# Tuning an antibody Fv against a Methanosarcina Mrr domain protein

The target is a type IV restriction endonuclease Mrr domain-containing protein from Methanosarcina.

Target sequence: MIVFSSMYFLRVFKRPEISGSRDINVTLTKIDVMEGEDFENFLKAVFENLGYSVKGTKRTGDQGADLILSKDMIKIAVQVKRYSSKVSNKAVQEVVASKALYKCTEGLVVTNNYFTNSAIELAKANSIGLIDRDELTKIIKEAYT

Starting Fv: VH: EVQLQQSGAELVRPGALVKLSCKASGFNLTGYLMHWVKQRPEQGLELIGWILLIFNLIIYDPKFQDKASITADTSSNTAYLQLSSLTSEDTAVYYCARDKLGSLGYWGQGTTLTVSS VL: DIKMTQSPSSMSASLGESVTITCKASRDLNGYLSWYQQKPWKSPKTLIYYASKLDDGVPSRFSGSGSGQDYSLTISSLESDDTATYYCLQHATSRRTFGSGTKLELK

Co-folded model of the target and the binder:
Amino acid sequence: MIVFSSMYFLRVFKRPEISGSRDINVTLTKIDVMEGEDFENFLKAVFENLGYSVKGTKRTGDQGADLILSKDMIKIAVQVKRYSSKVSNKAVQEVVASKALYKCTEGLVVTNNYFTNSAIELAKANSIGLIDRDELTKIIKEAYT
Amino acid sequence: EVQLQQSGAELVRPGALVKLSCKASGFNLTGYLMHWVKQRPEQGLELIGWILLIFNLIIYDPKFQDKASITADTSSNTAYLQLSSLTSEDTAVYYCARDKLGSLGYWGQGTTLTVSS
Amino acid sequence: DIKMTQSPSSMSASLGESVTITCKASRDLNGYLSWYQQKPWKSPKTLIYYASKLDDGVPSRFSGSGSGQDYSLTISSLESDDTATYYCLQHATSRRTFGSGTKLELK
């Protein structure tokens, strides 16, 4: 009996081969059916390939951040949302709070979906980066090219 | 090789708006901190702000929050600095710079902006 | 907000002498301090990053030292080419802060 574990899943998705828009669409389709924790682990690998040190916050993830990125004294609190619908301003509020909790200078919200207008307005007011589905495509390409 | 090529000198009148450019070559600017630095005549260096385009993160020094707008374009591999409501205090050389190991390791040649009545 | 105090503001020295320029920060930078050389009409050039590491192509007569709040740039065996203004930069925070500069002239 093969034991299916998160470590096996992480190895399969840790370093996707991205060579064009067709490959990225297959990757996005897989993301759309991931559990939220698996999406977080996938993003950890993406951010690591971009040169960031990445820590998970699983024990304190309810505090408004799922990942902490670090590079050159820039610390970024990241909220990860794998949703079937648009992400509301609640996610932005959560990452603003987690910046203070984790002493980060910056904040991001990352989703496989899109943001509501109220989320976009709140993010602008608080200098929070918003990474929707279109921006996520660009990030994945950058990480693996 | 990493290069930053800035746009040419500008002579503008008070109250105008100007947009300066910084074209990157030898690397994809999307994943790097692209900084803008101001130097008035016989003055030191001041950070205006920086952009990390891949995350849509833009940071301004508070002194420049109402003066400057930093953008970048992936397709042209170019960063931009827009300055509004120009006054004589905006007369300066403006540099773009890319991060290297946490420092500003690669610099453009600078763009001279002169605001004159 | 980190205050950077760079000294001296200017200095004169002779060929072959050794000089030291200092930067003091209002709080611990944990080594996130770099040094730049700027010659007239030129863009700044990196000399030192992470307090003490020489950038590529920088002569070994330049050295950086320090930790915490106190950092120094030493130029040994001064050459005529070393006439420039020198700046430190803290990058321990997102709002990166330059020192006020030190103008070095040869006698």

The site includes a hydrophobic patch formed by target Phe47, Leu50, Tyr52, Leu108, Ile131 and Ile139. Around it lie the acidic Glu106 and Glu142 and the turn carrying Asp72 and Met73.

Nothing here is measured: every structure and effect is a prediction. Numbering runs sequentially along each chain rather than following an antibody scheme. Each trial is compared with the best design so far, called the reference.

## Trial 1: VH F55E

VH F55E is predicted to be very harmful. In the reference, Phe55 of CDR-H2 nestles among target Phe47, Leu50, Tyr52, Leu69, Ile76, Leu108, Ile131 and Ile139. With glutamate, no reliable binding arrangement emerges, probably because this oily pocket cannot repay the cost of burying a charge.

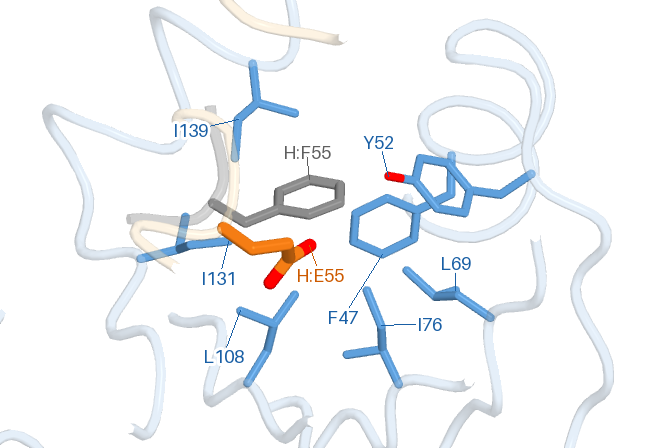
VH F55E overlaid on the reference pose near target Phe47, Tyr52 and Leu108, with the old side chain gray, the new one orange and target residues blue. Here and below, any dashes link polar atoms that lie close in one sampled model; the text counts only contacts that most of the models share.

## Trial 2: VH L57K and D99N

Together, VH L57K and D99N are predicted to be harmless, with no gain. Leu57 in CDR-H2 rests on target Glu106, while Asp99 in CDR-H3 sits near the like-charged target Asp72. The variant docks differently, with Lys57 hydrogen bonding to the target Asp23 backbone and Asn99 to target Asn49. It therefore says little about either mutation in the original pose, and the reference stays.

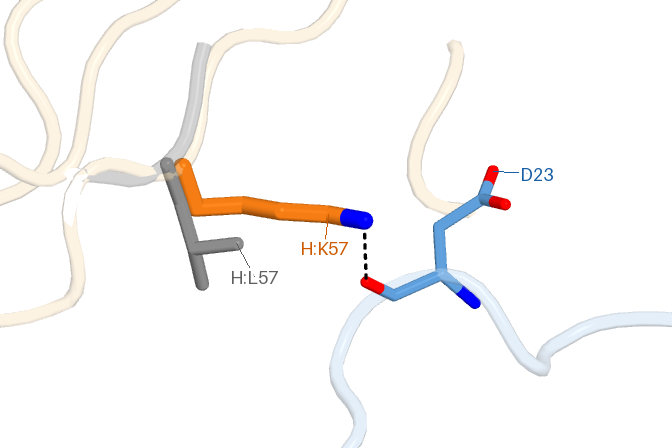
VH L57K near target Asp23, with the old binder overlaid on the new pose.

## Trial 3: VH N28Y and I54K

The pair VH N28Y and I54K comes out as harmful in the prediction. In CDR-H1, Tyr28 loses the hydrogen bond Asn28 makes to target Glu142. In CDR-H2, Lys54 forms a salt bridge with that glutamate and still touches target Leu50, but gives up Ile54's packing against target Ile139. The salt bridge may not repay these losses, though the blame cannot be divided.

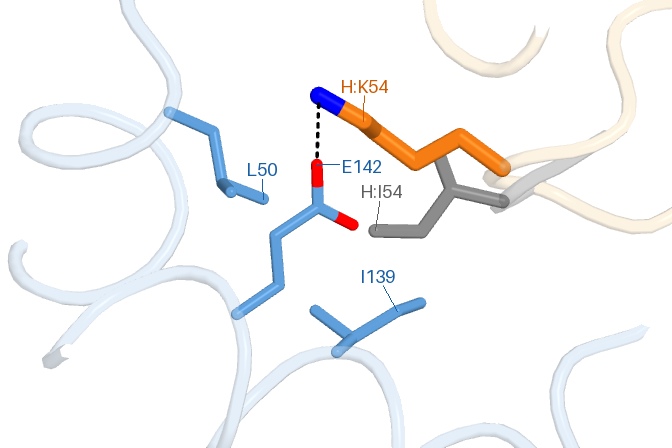
VH I54K with target Leu50, Ile139 and Glu142.

## Trial 4: VH L33R and G102A

Combining VH L33R with G102A is predicted to be harmful. Arg33 in CDR-H1 lies against target Ile74, as leucine does, and forms no salt bridge. In CDR-H3, position 102 merely switches from grazing target Asp72 to grazing Met73. An unpaired charge beside isoleucine could be the cost, but so could the loss of glycine's flexibility.

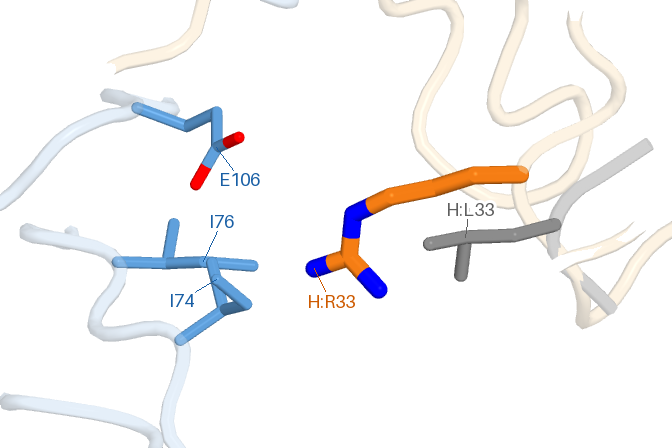
VH L33R with target Ile74, Ile76 and Glu106.

## Trial 5: VH L57R

On its own, VH L57R is predicted to be severely harmful. Leucine's contact with target Glu106 might suggest room for a positive charge, yet the arginine variant finds no dependable pose. Since the lysine variant in trial 2 docks differently, long cationic side chains may fit poorly here in the original arrangement.

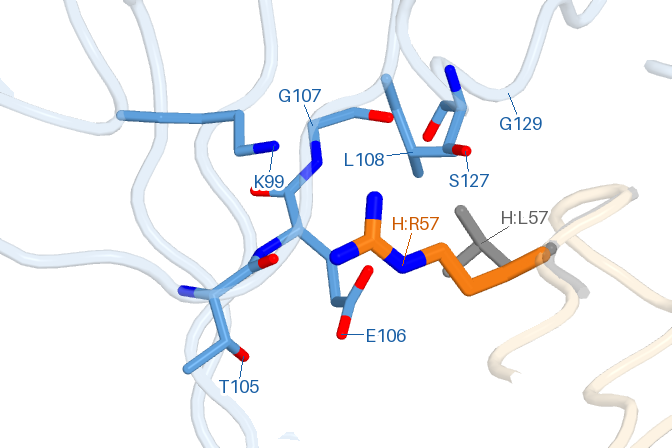
VH L57R overlaid on the reference pose near target Glu106, Leu108 and Gly129.

## Trial 6: VH G31H and L101N

VH G31H with L101N is predicted to be helpful, and this becomes the reference. Gly31 in CDR-H1 only brushes target Lys71, whereas histidine reaches target Glu142, packing against it and forming a hydrogen bond. In CDR-H3, Leu101 grazes target Asp72, and Asn101 has no consistent partner. The histidine is the visible gain, but removing a largely unused hydrophobic side chain may also count.

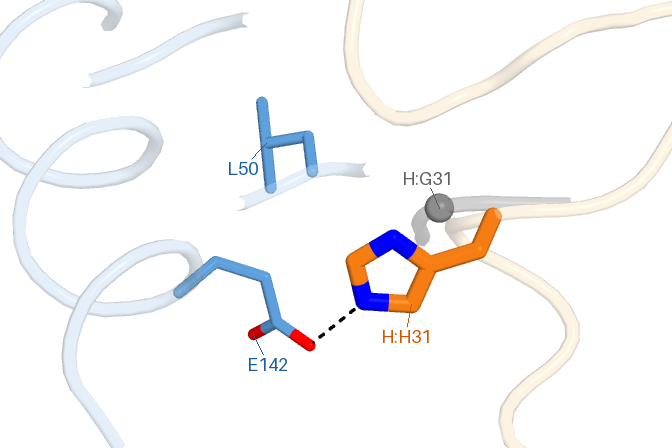
VH G31H with target Leu50 and Glu142.

## Trial 7: VH F55A and N56D

The prediction for VH F55A plus N56D is very harmful. Phe55 fills the hydrophobic pocket, and its neighbor Asn56 lightly touches target Glu135. The variant has no credible pose. Alanine would leave the pocket mostly empty, and aspartate would put a negative charge near a glutamate, so both may contribute.

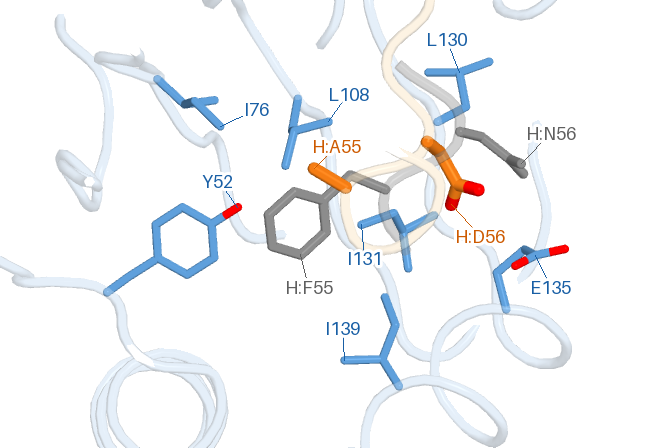
VH F55A and N56D overlaid on the reference pose near target Leu108, Ile131 and Glu135.

## Trial 8: VH H31N

VH H31N is predicted to be harmless, leaving the reference in place. Asparagine gives up histidine's contacts with target Glu142 and instead hydrogen bonds to target Tyr52 and the Leu50 backbone. This edge of the site seems to offer alternative partners for a polar side chain.

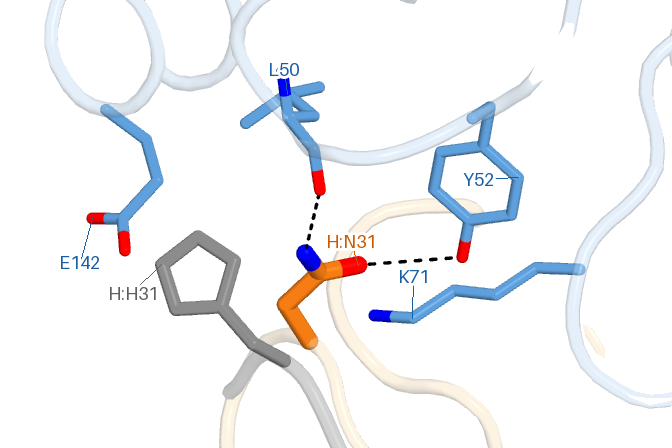
VH H31N with target Leu50, Tyr52, Lys71 and Glu142.

## Trial 9: VL R96K

In CDR-L3, VL R96K is predicted to be neutral and is not kept. Neither arginine nor lysine holds a steady target contact in these models, and the swap preserves the charge.

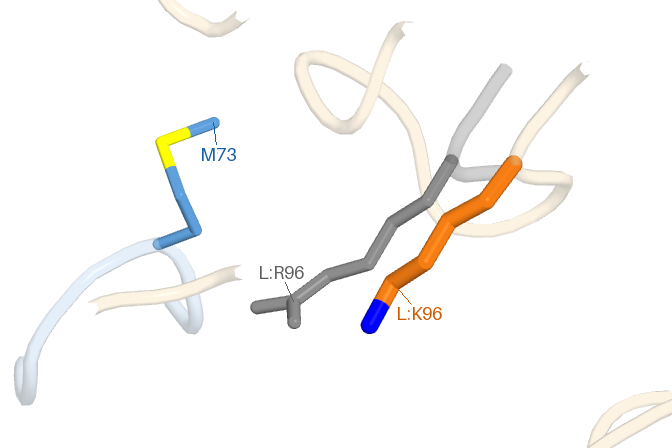
VL R96K with target Met73.

## Trial 10: VH L33F

The model predicts VH L33F to be helpful, making it the new reference. Leucine touches only target Ile74, while the broader ring also reaches Glu106, which plausibly explains the gain.

The surroundings shift too. VH Asn56 now packs against target Glu135, VL Asn30 meets target Lys103, and VL Tyr32 hydrogen bonds to that lysine's backbone. In exchange, VH Ile54 loses target Ile139, and VH Phe55 loses target Leu50 and Leu69.

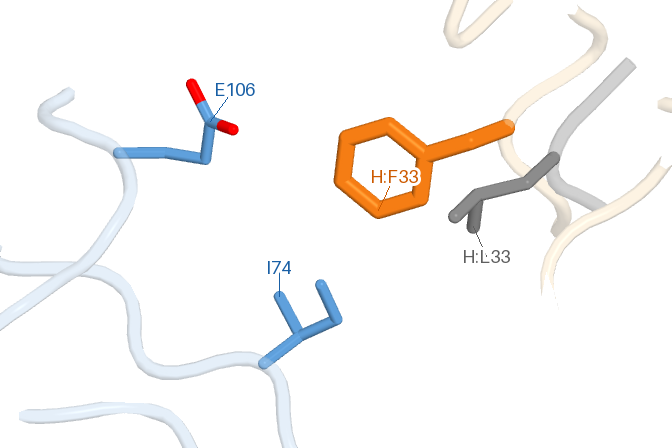
VH L33F with target Ile74 and Glu106.

## Trial 11: VH F55L

VH F55L is predicted to be strongly harmful. Leucine keeps target Phe47, Leu108 and Ile131 but no longer reaches Tyr52 or Ile139, and the VL contacts with target Lys103 disappear. Alongside the glutamate and alanine variants, this suggests that the pocket needs the size and shape of a ring as well as hydrophobicity.

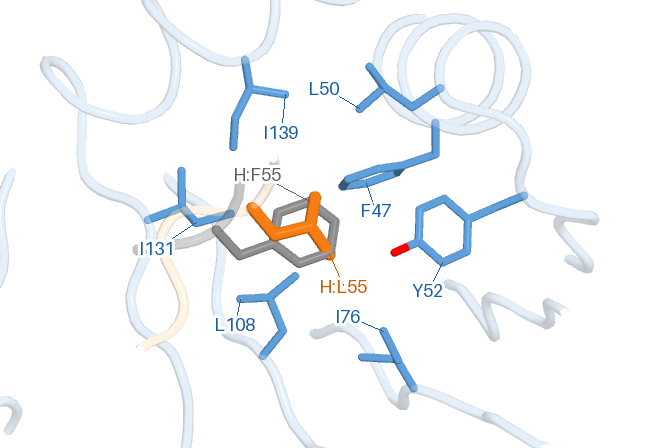
VH F55L with target Phe47, Tyr52, Leu108, Ile131 and Ile139.

## Trial 12: VL Y32I and T93S

Made together, VL Y32I and T93S are predicted to be harmful. Tyr32 in CDR-L1 hydrogen bonds to the target Lys103 backbone and leans on Thr105, while isoleucine only skims target Met73. VL Asn30 and His91 lose contacts too. Position 93 in CDR-L3 grazes target Thr105 either way, so the lost tyrosine is the likelier cause.

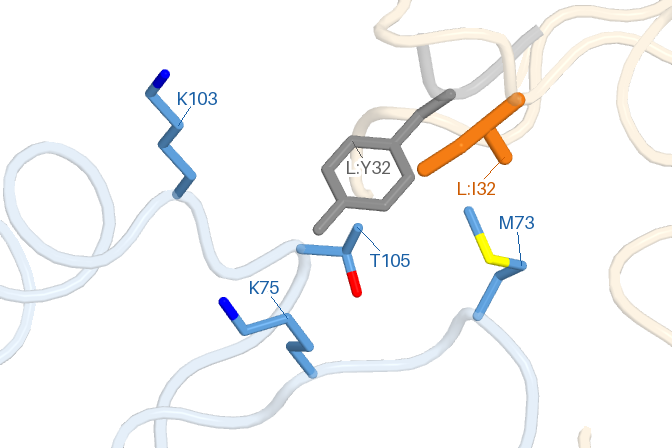
VL Y32I with target Met73, Lys103 and Thr105.

## Trial 13: VH N101D and VL Y32I

Pairing VH N101D with VL Y32I is predicted to be harmful. Asn101 lightly touches target Asp72 and Met73, and aspartate brings a like charge close to Asp72. VL Ile32 retains none of tyrosine's contacts. The shared mutation in trials 12 and 13 points toward the tyrosine, though it is never changed alone and repulsion may add to the loss here.

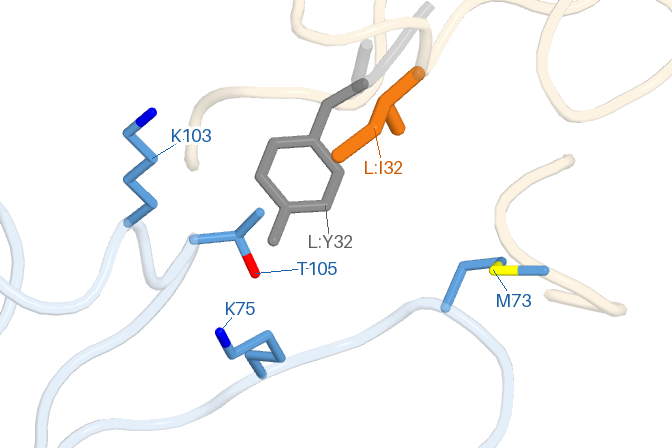
VL Y32I with target Met73, Lys75, Lys103 and Thr105.

## Trial 14: VL N30Y

VL N30Y is predicted to be harmless but is not adopted. Either side chain at this CDR-L1 position packs against target Lys103. The ring finds no additional partner, and VL His91 loses its packing with target Thr105.

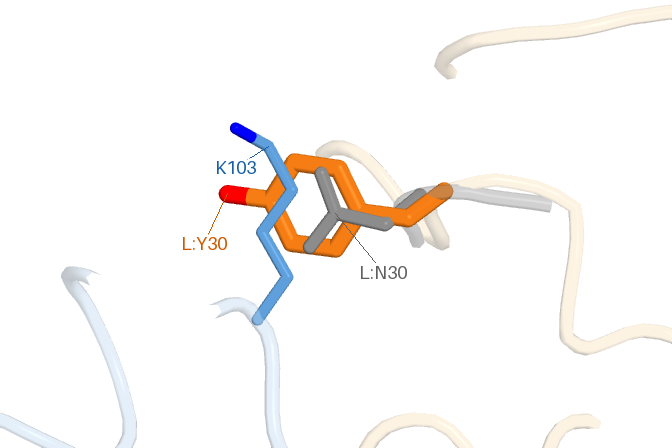
VL N30Y with target Lys103.

## Trial 15: VH L57Y

For VH L57Y the predicted effect is helpful, and the reference is updated. By this stage Leu57 only grazes target Leu108, Ile128 and Gly129. Tyrosine lies against all of them plus Glu106 and Ser127, and hydrogen bonds to the Gly107 and Ser127 backbones. An uncharged ring with a polar tip apparently suits this surface, covering it while satisfying exposed backbone groups.

VH Ile54 also regains target Ile139 and VH Phe55 regains target Leu50, although VL His91 loses its contacts.

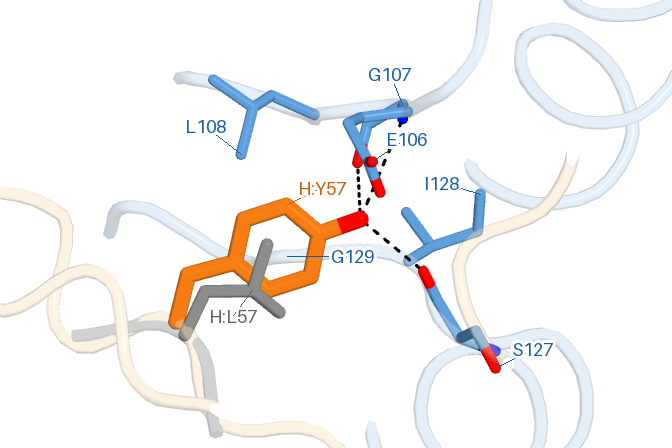
VH L57Y with target Glu106, Gly107, Leu108, Ser127, Ile128 and Gly129.

## Trial 16: VH F33Y and K100S

VH F33Y with K100S is predicted to make no real difference, so neither is kept. Tyr33 preserves the packing against target Ile74 and Glu106 and adds a hydrogen bond to the glutamate. Position 100 in CDR-H3 has no steady contact before or after. The new bond may only replace bonds to water.

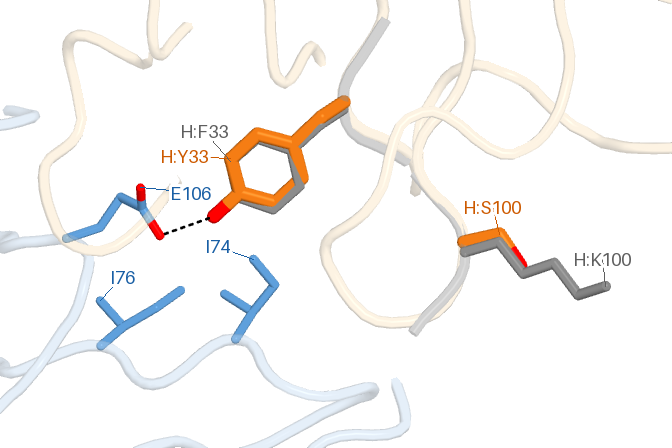
VH F33Y and K100S with target Ile74, Ile76 and Glu106.

## Trial 17: VL A92L

VL A92L is predicted to be harmless, and the reference stands. Like alanine, leucine at this CDR-L3 position only brushes target Cys104 and Thr105, while VL Asn30 loses its contact with target Lys103. The added bulk seems to find nothing to fill.

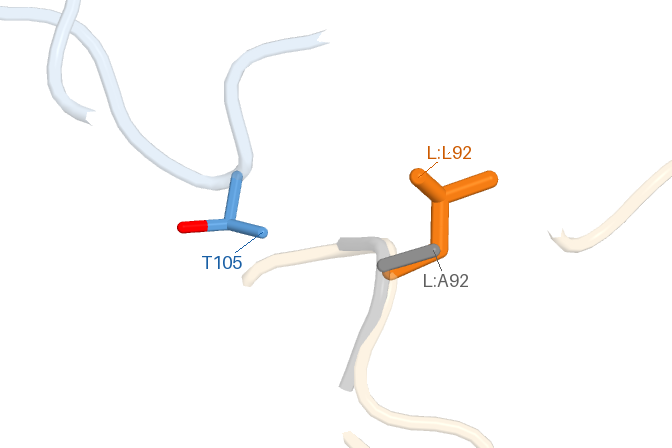
VL A92L with target Thr105.

## The resulting design

The best design is the one from trial 15, carrying VH G31H, L33F, L57Y and L101N with VL unchanged. It is predicted to be much better than the start, and its modelled interface is confident.

Final Fv: VH: EVQLQQSGAELVRPGALVKLSCKASGFNLTHYFMHWVKQRPEQGLELIGWILLIFNYIIYDPKFQDKASITADTSSNTAYLQLSSLTSEDTAVYYCARDKNGSLGYWGQGTTLTVSS VL: DIKMTQSPSSMSASLGESVTITCKASRDLNGYLSWYQQKPWKSPKTLIYYASKLDDGVPSRFSGSGSGQDYSLTISSLESDDTATYYCLQHATSRRTFGSGTKLELK

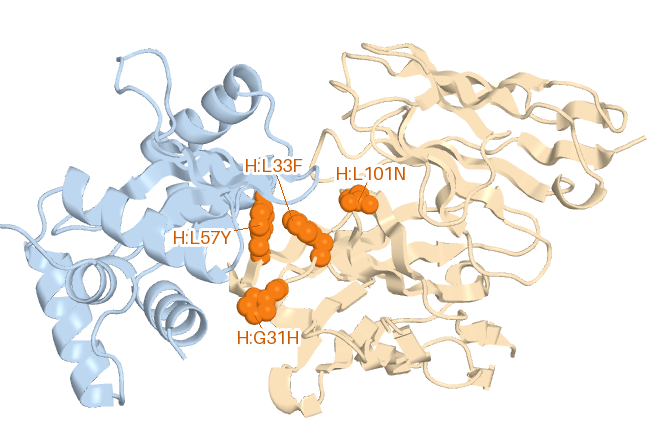
The whole final complex, with the target pale blue, the binder pale orange and side chains that differ from the start as orange spheres.

## What this target wants

The predictions favor an interface built on aromatic side chains. VH 55 needs phenylalanine in the hydrophobic pocket, with Ile54 alongside. VH 57 favors tyrosine against target residues 106–108 and 127–129, and VH 33 takes phenylalanine or tyrosine over target Ile74 and Glu106.

At the edges, histidine or asparagine at VH 31 supplies hydrogen bonds, and VL Tyr32 appears worth keeping for target Lys103 and Thr105. In the final model, VL Ser94 and Arg96 also engage target Glu106, through a hydrogen bond and a salt bridge respectively. Extra bulk at VL 30 or 92 brings no predicted gain.

The predictions argue most clearly against shrinking or charging VH 55, and against arginine at VH 57. With less certainty, because these mutations come in pairs, they also disfavor arginine at VH 33, lysine at VH 54 and aspartate at VH 101 beside target Asp72.